The target is the biofilm growth-associated repressor from Alphaproteobacteria: MTDTAALPIAALQERADSVAARLSLLANAKRLLILCELAKGERSVGALQAAVDLSQSALSQHLARLREADMVATRRVAQTIYYRLGDPETEALMTALYDIFCKEP

Our starting binder is: SVKEKLKRVKKLAEEGGFEEKFEKAVKKLTNFLKAEAKKYKKILEEYEKNGEEIDYEKKLKEFEKELENFKDAVYDFLEERIKKMKKKKKKS

This is the structural model for those sequences.
């Protein structure tokens, strides 16, 4: 029995917009690189910056957009914030791509 | 175009000996896109069944543009990965 059978129109619109928004966010090579790094596991902002060629402000903007869309999630340990993949379907894709191209020899 | 970029990146992978990895990545991408398209179309069909007035053709066209943009970005990503792998192979 599915939860979608009797959803109100506003909920259906939100779901359609969410699918489209996810793809729009994935349609950027720098964001794909960030997500690929996160496929290795949780990463601090510093570790991500070391792995990608982005200024701190550009990286912060990308992470904010991904976080706002629930594509990444955060965990605070003391004064350090760690990012992880937060969307299962995106995670499955990025893990597969990581295993093929991004995994260390 | 996206088709031309795919052909170029495929040739690059073949020249470097990475054709099998490239084909696996393209297959994973294709399956992901099919799943996303199925989800989106199902939601639009539920809209229509509930009697809601919606510009179905406009929504679908916009979604198809996003799918093409996504493919373009993934092919750029794959190209960069293949070039990096070719450099490592050349060094060894």
């Amino acid at each position: 029995m599915t939860d979608t059978a009797a959803l109100p129109i506003a909920a259906l619109q939100e779901r359609a917009d969410s699918v489209a928004a996810r793809l729009s966010l994935l349609a950027n090579a720098k964001r794909l690189l960030i997500l690929c790094e996160l496929a290795k596991g949780e990463r601090s902002v510093g570790a991500l910056q070391a792995a990608v060629d982005l200024s701190q402000s550009a990286l912060s903007q990308h992470l904010a957009r991904l976080r706002e869309a629930d594509m990444v999630a955060t965990r605070r340990v003391a004064q350090t914030i760690y990012y992880r993949l937060g969307d299962p379907e995106t995670e499955a894709l990025m893990t597969a791509l990581y295993d093929i191209f991004c995994k260390e020899p | 175009s996206v088709k031309e970029k795919l052909k170029r990146v495929k040739k690059l992978a073949e020249e470097g000996g990475f054709e099998e990895k490239f084909e696996k990545a393209v297959k994973k991408l294709t399956n992901f896109l099919k799943a996303e398209a199925k989800k989106y179309k199902k939601i639009l069909e539920e809209y229509e069944k509930n009697g809601e007035e919606i510009d179905y053709e406009k929504k679908l066209k916009e979604f198809e543009k996003e799918l093409e943009n996504f493919k373009d970005a993934v092919y750029d990503f794959l190209e960069e990965r293949i070039k990096k792998m070719k450099k490592k192979k050349k060094k060894s």

All structures and effects here come from a structure prediction model, so real binding may differ.

We begin with A73G, in the binder's third helix, where alanine rests against target A27 and N28. Predicted affinity falls sharply. Glycine only grazes A27, and losing the methyl group probably costs both a snug fit and some helix stability.

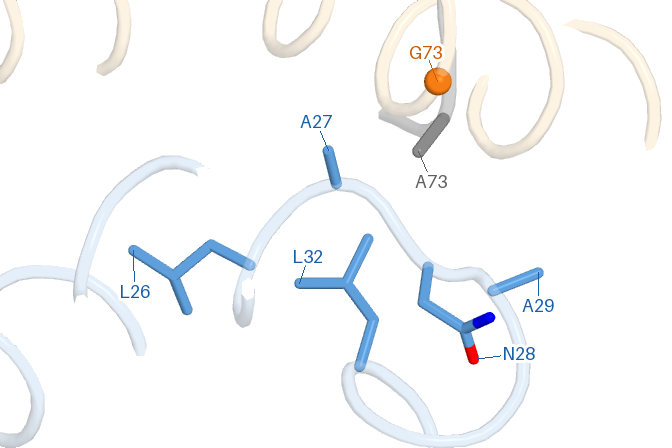
A73G near target A27 and N28, with the old side chain in gray, the new in orange and the target in blue. Each close-up shows one of several predicted models, with close polar atoms joined by dashes; some don't hold up in repeat predictions, and the text doesn't count them.

Next is E36Y/Y40V/E46Y/E52V. In the second helix, binder E36 forms a salt bridge with target R22, Y40 covers target A16 and V19, and E46 meets target L12; E52, in a loop, touches target I9. The design is predicted to be strongly deleterious. Y36 reaches target V19 but gives up the salt bridge, and the smaller V40 loses target A16. Either loss could matter.

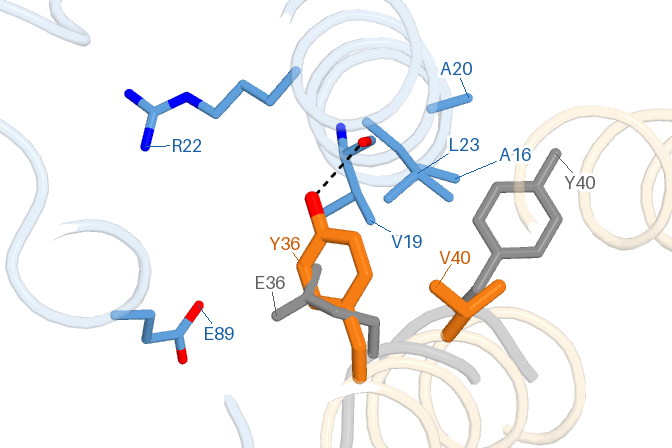
E36Y/Y40V beside target A16, V19, R22 and L23.

Still on the starting binder, we try K24R/E36Q/R81Q. K24 touches target I100, E36 pairs with target R22 but sits near the negative E89, and R81 meets target F101 and C102. Predicted affinity rises, and this becomes the incumbent, the design we build on. R24 adds a salt bridge to target E104, Q36 hydrogen-bonds to target E89, and Q81 keeps F101. Trading repulsion for a hydrogen bond plausibly helps, though the three replacements arrive together.

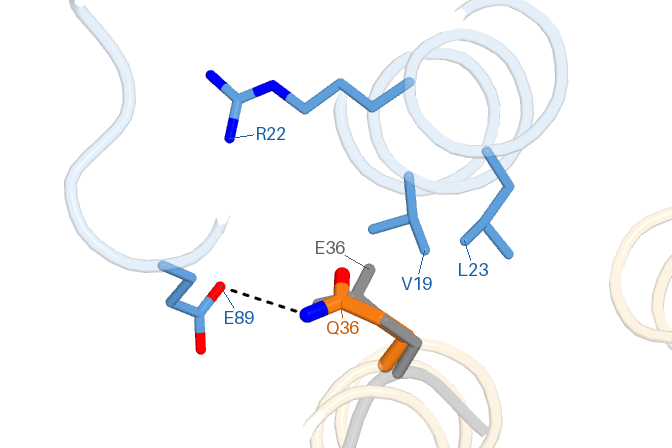
E36Q among target R22, L23 and E89.

Now take Y47L, in the second helix, where tyrosine lies against target I9 and L12. This is predicted to boost binding, and we keep it. Leucine holds both contacts, while binder F63 picks up target A20 and binder F77 regains target L97. A compact aliphatic side chain may settle more easily against this nonpolar patch.

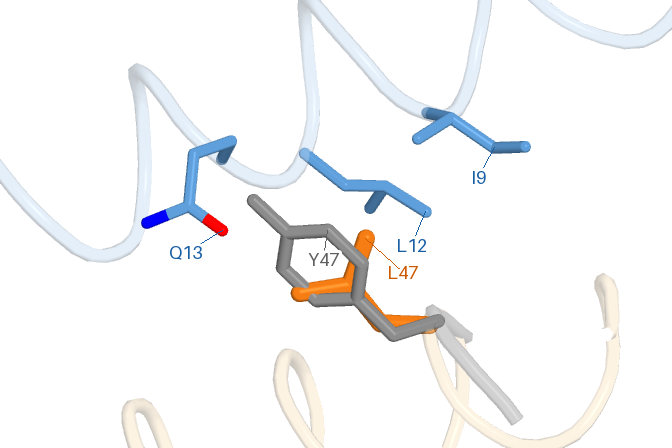
Y47L against target I9, L12 and Q13.

In N69F/A73G/E80R, A73 sits on target A27 and N28, while N69 and E80 merely brush target A27 and L33. Predicted affinity falls far below the incumbent's. None of the new residues makes more than a glancing contact. Glycine is the likely culprit, given its effect alone.

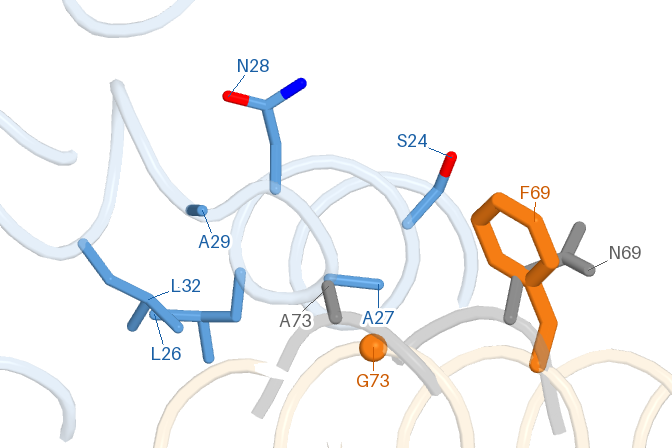
N69F/A73G near target S24, A27 and N28.

Consider I43W/F77K/I82D. I43 lies against target L12, R15 and A16, F77 against target L32, L33, C36 and L97, and I82 at the edge of target F101. The combination is predicted to diminish binding greatly, and the binder can no longer be placed reliably. Putting charges against nonpolar surfaces is probably costly, although the bulky tryptophan may contribute.

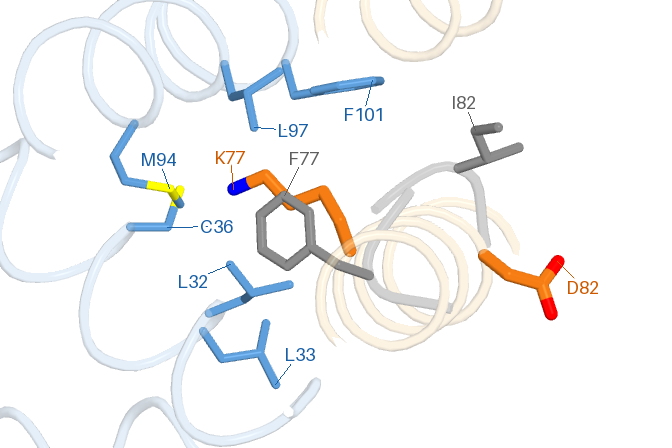
F77K/I82D, overlaid on the earlier pose, with target L33, C36, L97 and F101.

With I43K/D76A/L78Y, we replace the same isoleucine, an aspartate with no lasting contact, and a leucine on target F101. Predicted affinity drops steeply, leaving no trustworthy binding geometry. Lysine may suit the patch around target L12 and A16 poorly, but we cannot separate its effect from the others.

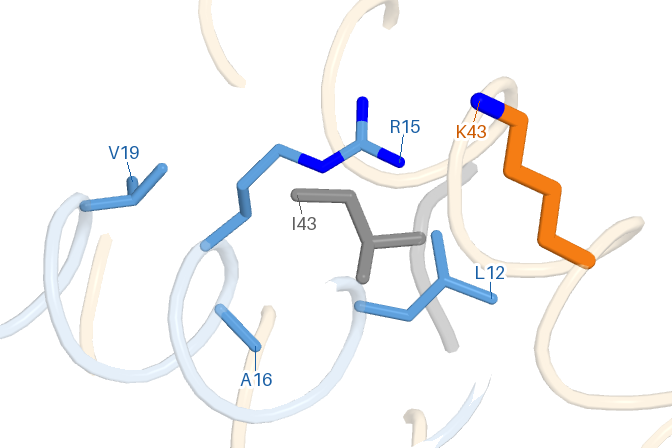
I43K, superimposed on the earlier pose, near target L12, R15 and A16.

The next design is F32M/Y40F/K59S/A73N. F32 contacts target L26, E89 and L93, Y40 target A16 and V19, and A73 target A27 and N28; K59 has no steady partner. It is predicted to be severely deleterious, and the binder's placement is uncertain. Perhaps asparagine crowds the alanine's site, or methionine fills the ring's space poorly.

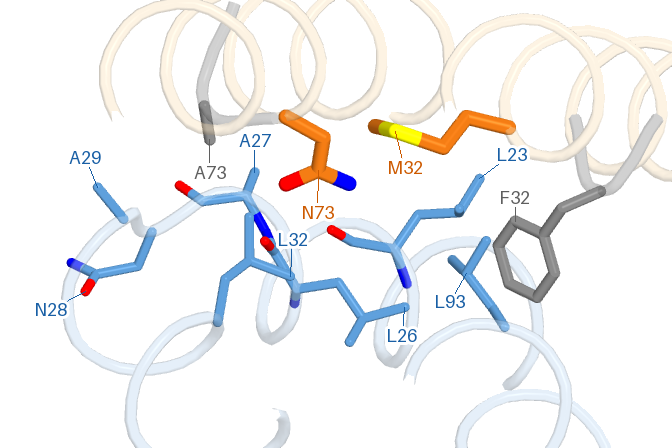
F32M/A73N, mapped onto the earlier pose, with target L26, A27, N28 and L93.

What about Q81R alone, restoring arginine where glutamine touches target F101? Predicted affinity falls. Arginine hydrogen-bonds to the backbone of target F101 and K103, yet binder K21 loses its bond to target I100, and binder F77 loses target L97. Local gains may come at a cost elsewhere, and the reversal suggests R81Q contributed to the earlier improvement.

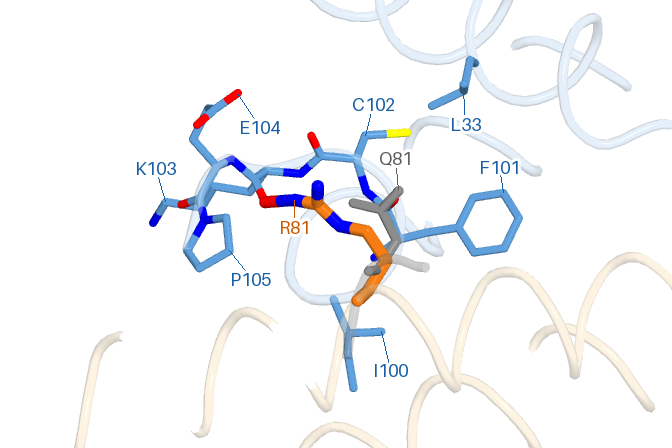
Q81R beside target F101, K103 and P105.

I43L moves a branch in the side chain that meets target L12, R15 and A16. This is predicted to be neutral, so the incumbent stays. Leucine keeps R15 and A16 but lets go of L12, a contact that appears dispensable from this position.

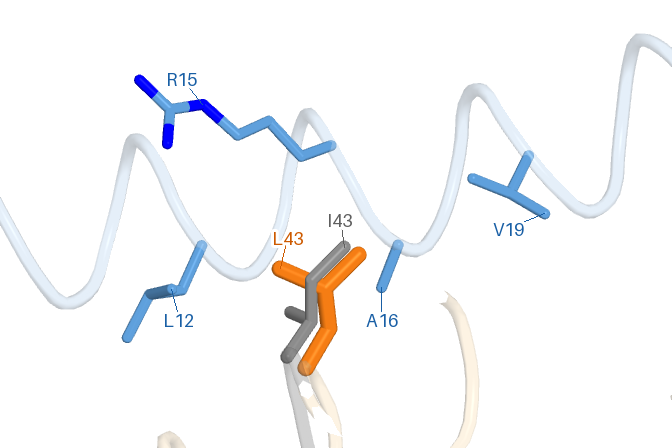
I43L with target L12, R15 and A16.

Then comes N50E/E52K/D72E. N50 and E52 both touch target I9, while D72 has no stable contact. Predicted affinity is essentially unchanged. E50 retains I9, K52 only skims target I9 and Q13, and E72 stays unengaged, suggesting that these peripheral positions tolerate different polar residues.

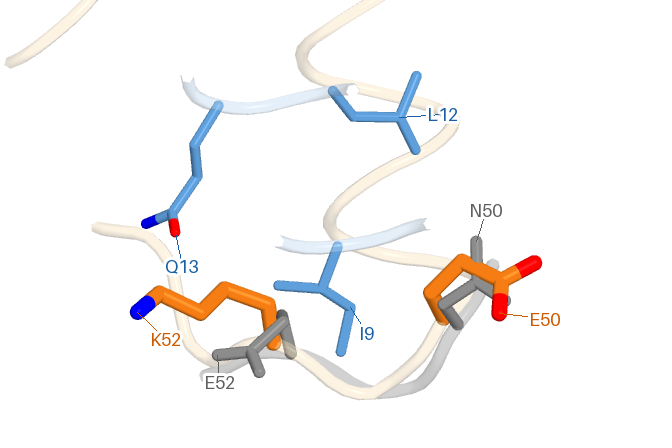
N50E/E52K near target I9, L12 and Q13.

In F32Y/K39N/F63M/M85V, F32 lies on target L26, E89 and L93, and K39 forms a salt bridge with that E89. F63 covers target V19, A20 and L23, and M85 meets target F101. The design is predicted to diminish binding substantially. Y32 keeps its neighbors, but the binder shifts, the salt bridges to target E89 and E104 disappear, and M63 and V85 make less contact. Several losses probably add up.

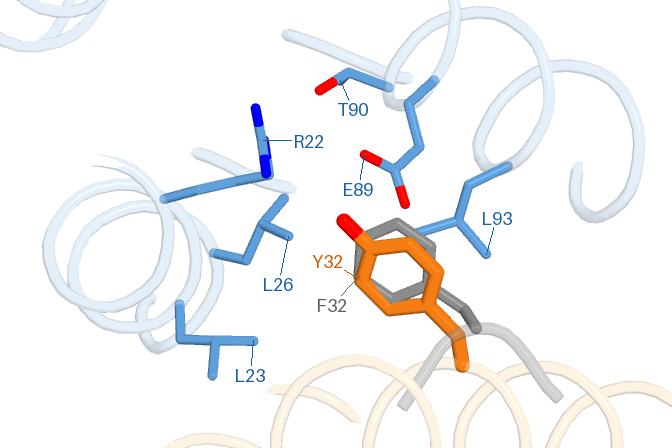
F32Y among target L26, E89 and L93.

We turn to A35M/E66L/L78M/M85L. A35 has no steady partner, E66 touches target S24, and L78 and M85 both touch target F101. This set is predicted to be beneficial and becomes the incumbent. M35 reaches target E89, and L66 spans target A20 and S24. Around F101, binder M78 holds on and I82 closes in as L85 recedes. Broader packing may explain the gain, but no single replacement can claim it.

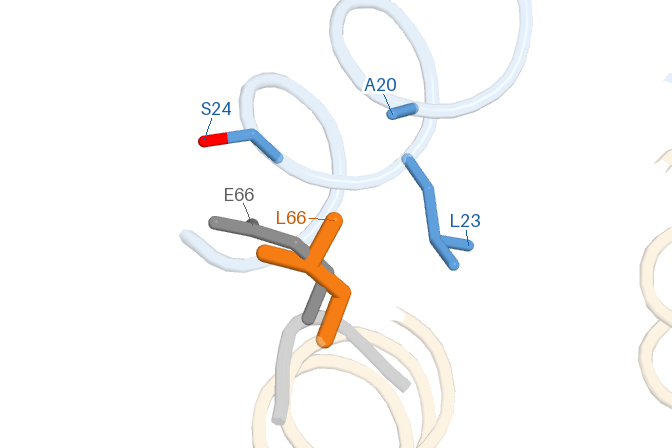
E66L against target A20, L23 and S24.

From there we try M35G/L47Y/E52W/I82M. M35 contacts target E89, L47 target I9, L12 and Q13, E52 target I9 and Q13, and I82 target F101. Predicted affinity falls a long way. The binder moves, and none of these positions keeps a steady contact. Glycine may weaken the helix, while two large rings may crowd the region near target I9.

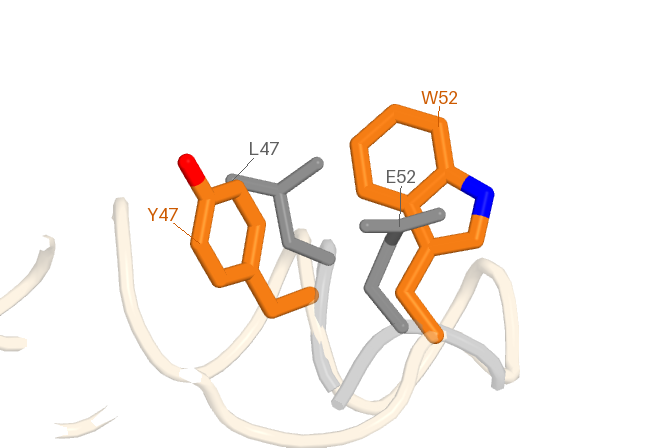
L47Y/E52W, with the old binder overlaid on the new pose and no target residue near enough to draw.

Now I43L/E52K/N69D. I43 meets target L12, R15 and A16, E52 touches target I9 and hydrogen-bonds to Q13, and N69 grazes target A27. Predicted binding stays about level, and we keep the incumbent. L43 again releases L12 and K52 loses the hydrogen bond, so neither interaction seems essential.

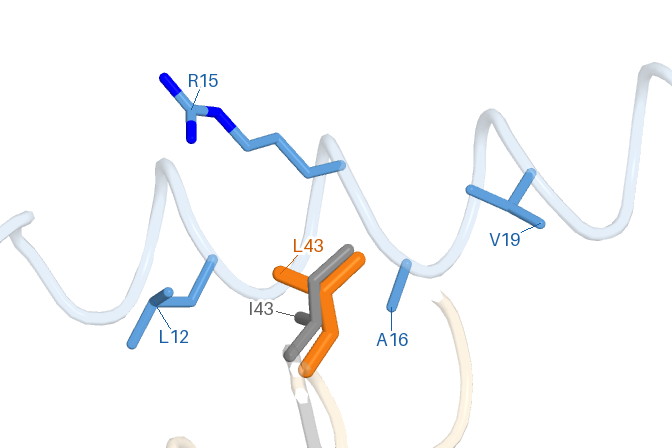
I43L beside target L12, R15, A16 and V19.

R24K/M35A/L66E/Q81R restores starting residues. R24 pairs with target E104, M35 touches target E89, L66 target A20 and S24, and Q81 target F101. The reversal is predicted to be deleterious. Gone are the salt bridge, the packing from position 35 and the contact between position 66 and A20, along with binder K21's bonds to the backbone of target E104 and P105. Since Q81R was unfavorable alone, the others' share is unclear.

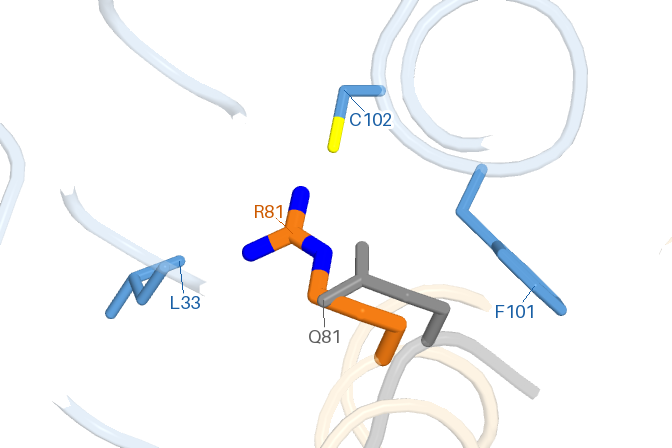
Q81R near target L33, F101 and C102.

Take K28S/F32P/E52D/Q81M. K28 rests on target A96, F32 on target L26, E89 and L93, E52 on target I9 and Q13, and Q81 on target F101. Here predicted affinity plunges. M81 retains F101, but S28 and D52 hardly reach the target, and P32 has no lasting contact. Proline is the natural suspect, since it removes the ring and tends to disrupt a helix.

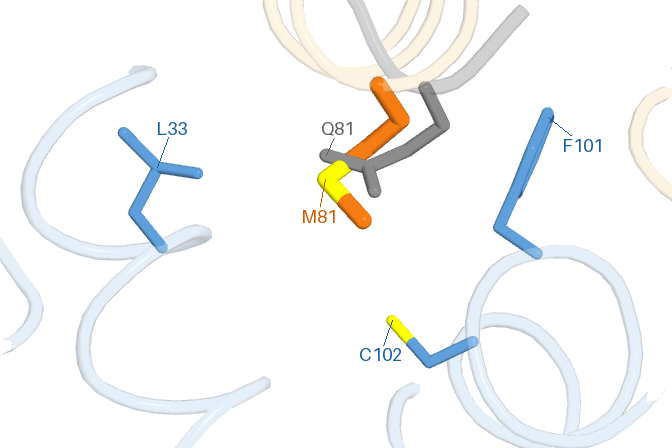
Q81M with target L33, F101 and C102.

In K28V/K39E/E52K, K28 touches target A96, K39 pairs with target E89, and E52 meets target I9 and Q13. The design is predicted to be neutral and is not adopted. V28 keeps A96, K52 loosens its hold, and E39 touches target V19 while facing E89's like charge. The contacts do not readily explain why losing the salt bridge costs so little.

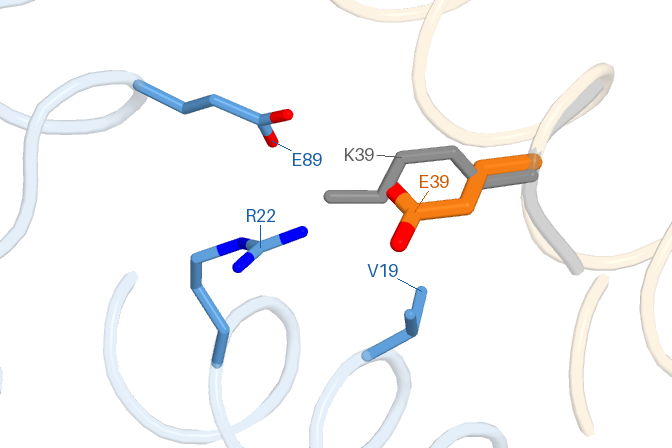
K39E among target V19, R22 and E89.

The best design therefore carries K24R/A35M/E36Q/Y47L/E66L/L78M/R81Q/M85L. Its interface is modelled with confidence, and it is predicted to bind far better than the starting binder. Its sequence is: SVKEKLKRVKKLAEEGGFEEKFERAVKKLTNFLKMQAKKYKKILEELEKNGEEIDYEKKLKEFEKLLENFKDAVYDFMEEQIKKLKKKKKKS

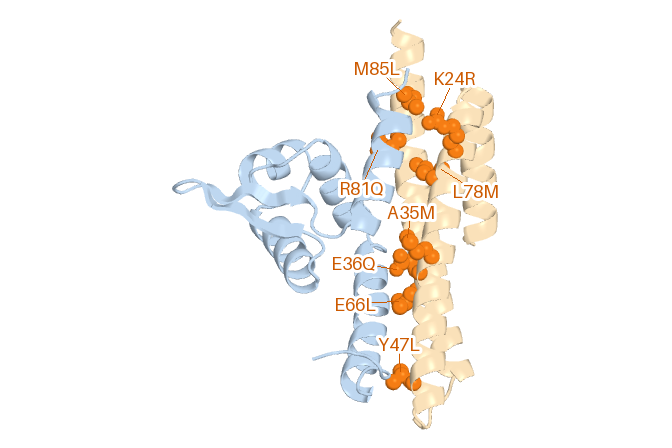
The final complex, with the target in pale blue, the binder in pale orange and side chains changed from the start as orange spheres.

So what does this target want? The predictions favor a long, largely nonpolar face across two binder helices. At its center, binder F32, F63 and F70 cover target V19, L23, L26 and L93, while binder F77 meets target L33, C36 and L97. Position 73 does best with alanine among the residues tried. Toward the target's N terminus, the favored binder keeps Y40, accepts isoleucine or leucine at 43, and prefers leucine to tyrosine at 47.

Around target F101, the predictions favor nonpolar residues at binder positions 78 and 82, and glutamine over arginine at 81. Binder R24, M35, Q36 and L66 also belong to the favored pattern, though their support comes only from combined replacements. Charge seems more flexible at 39, 50 and 52.

The clearest thing to avoid is glycine at 73. With less certainty, the predictions also argue against proline at 32, charges at 77 and 82, and large rings at 47 and 52 together.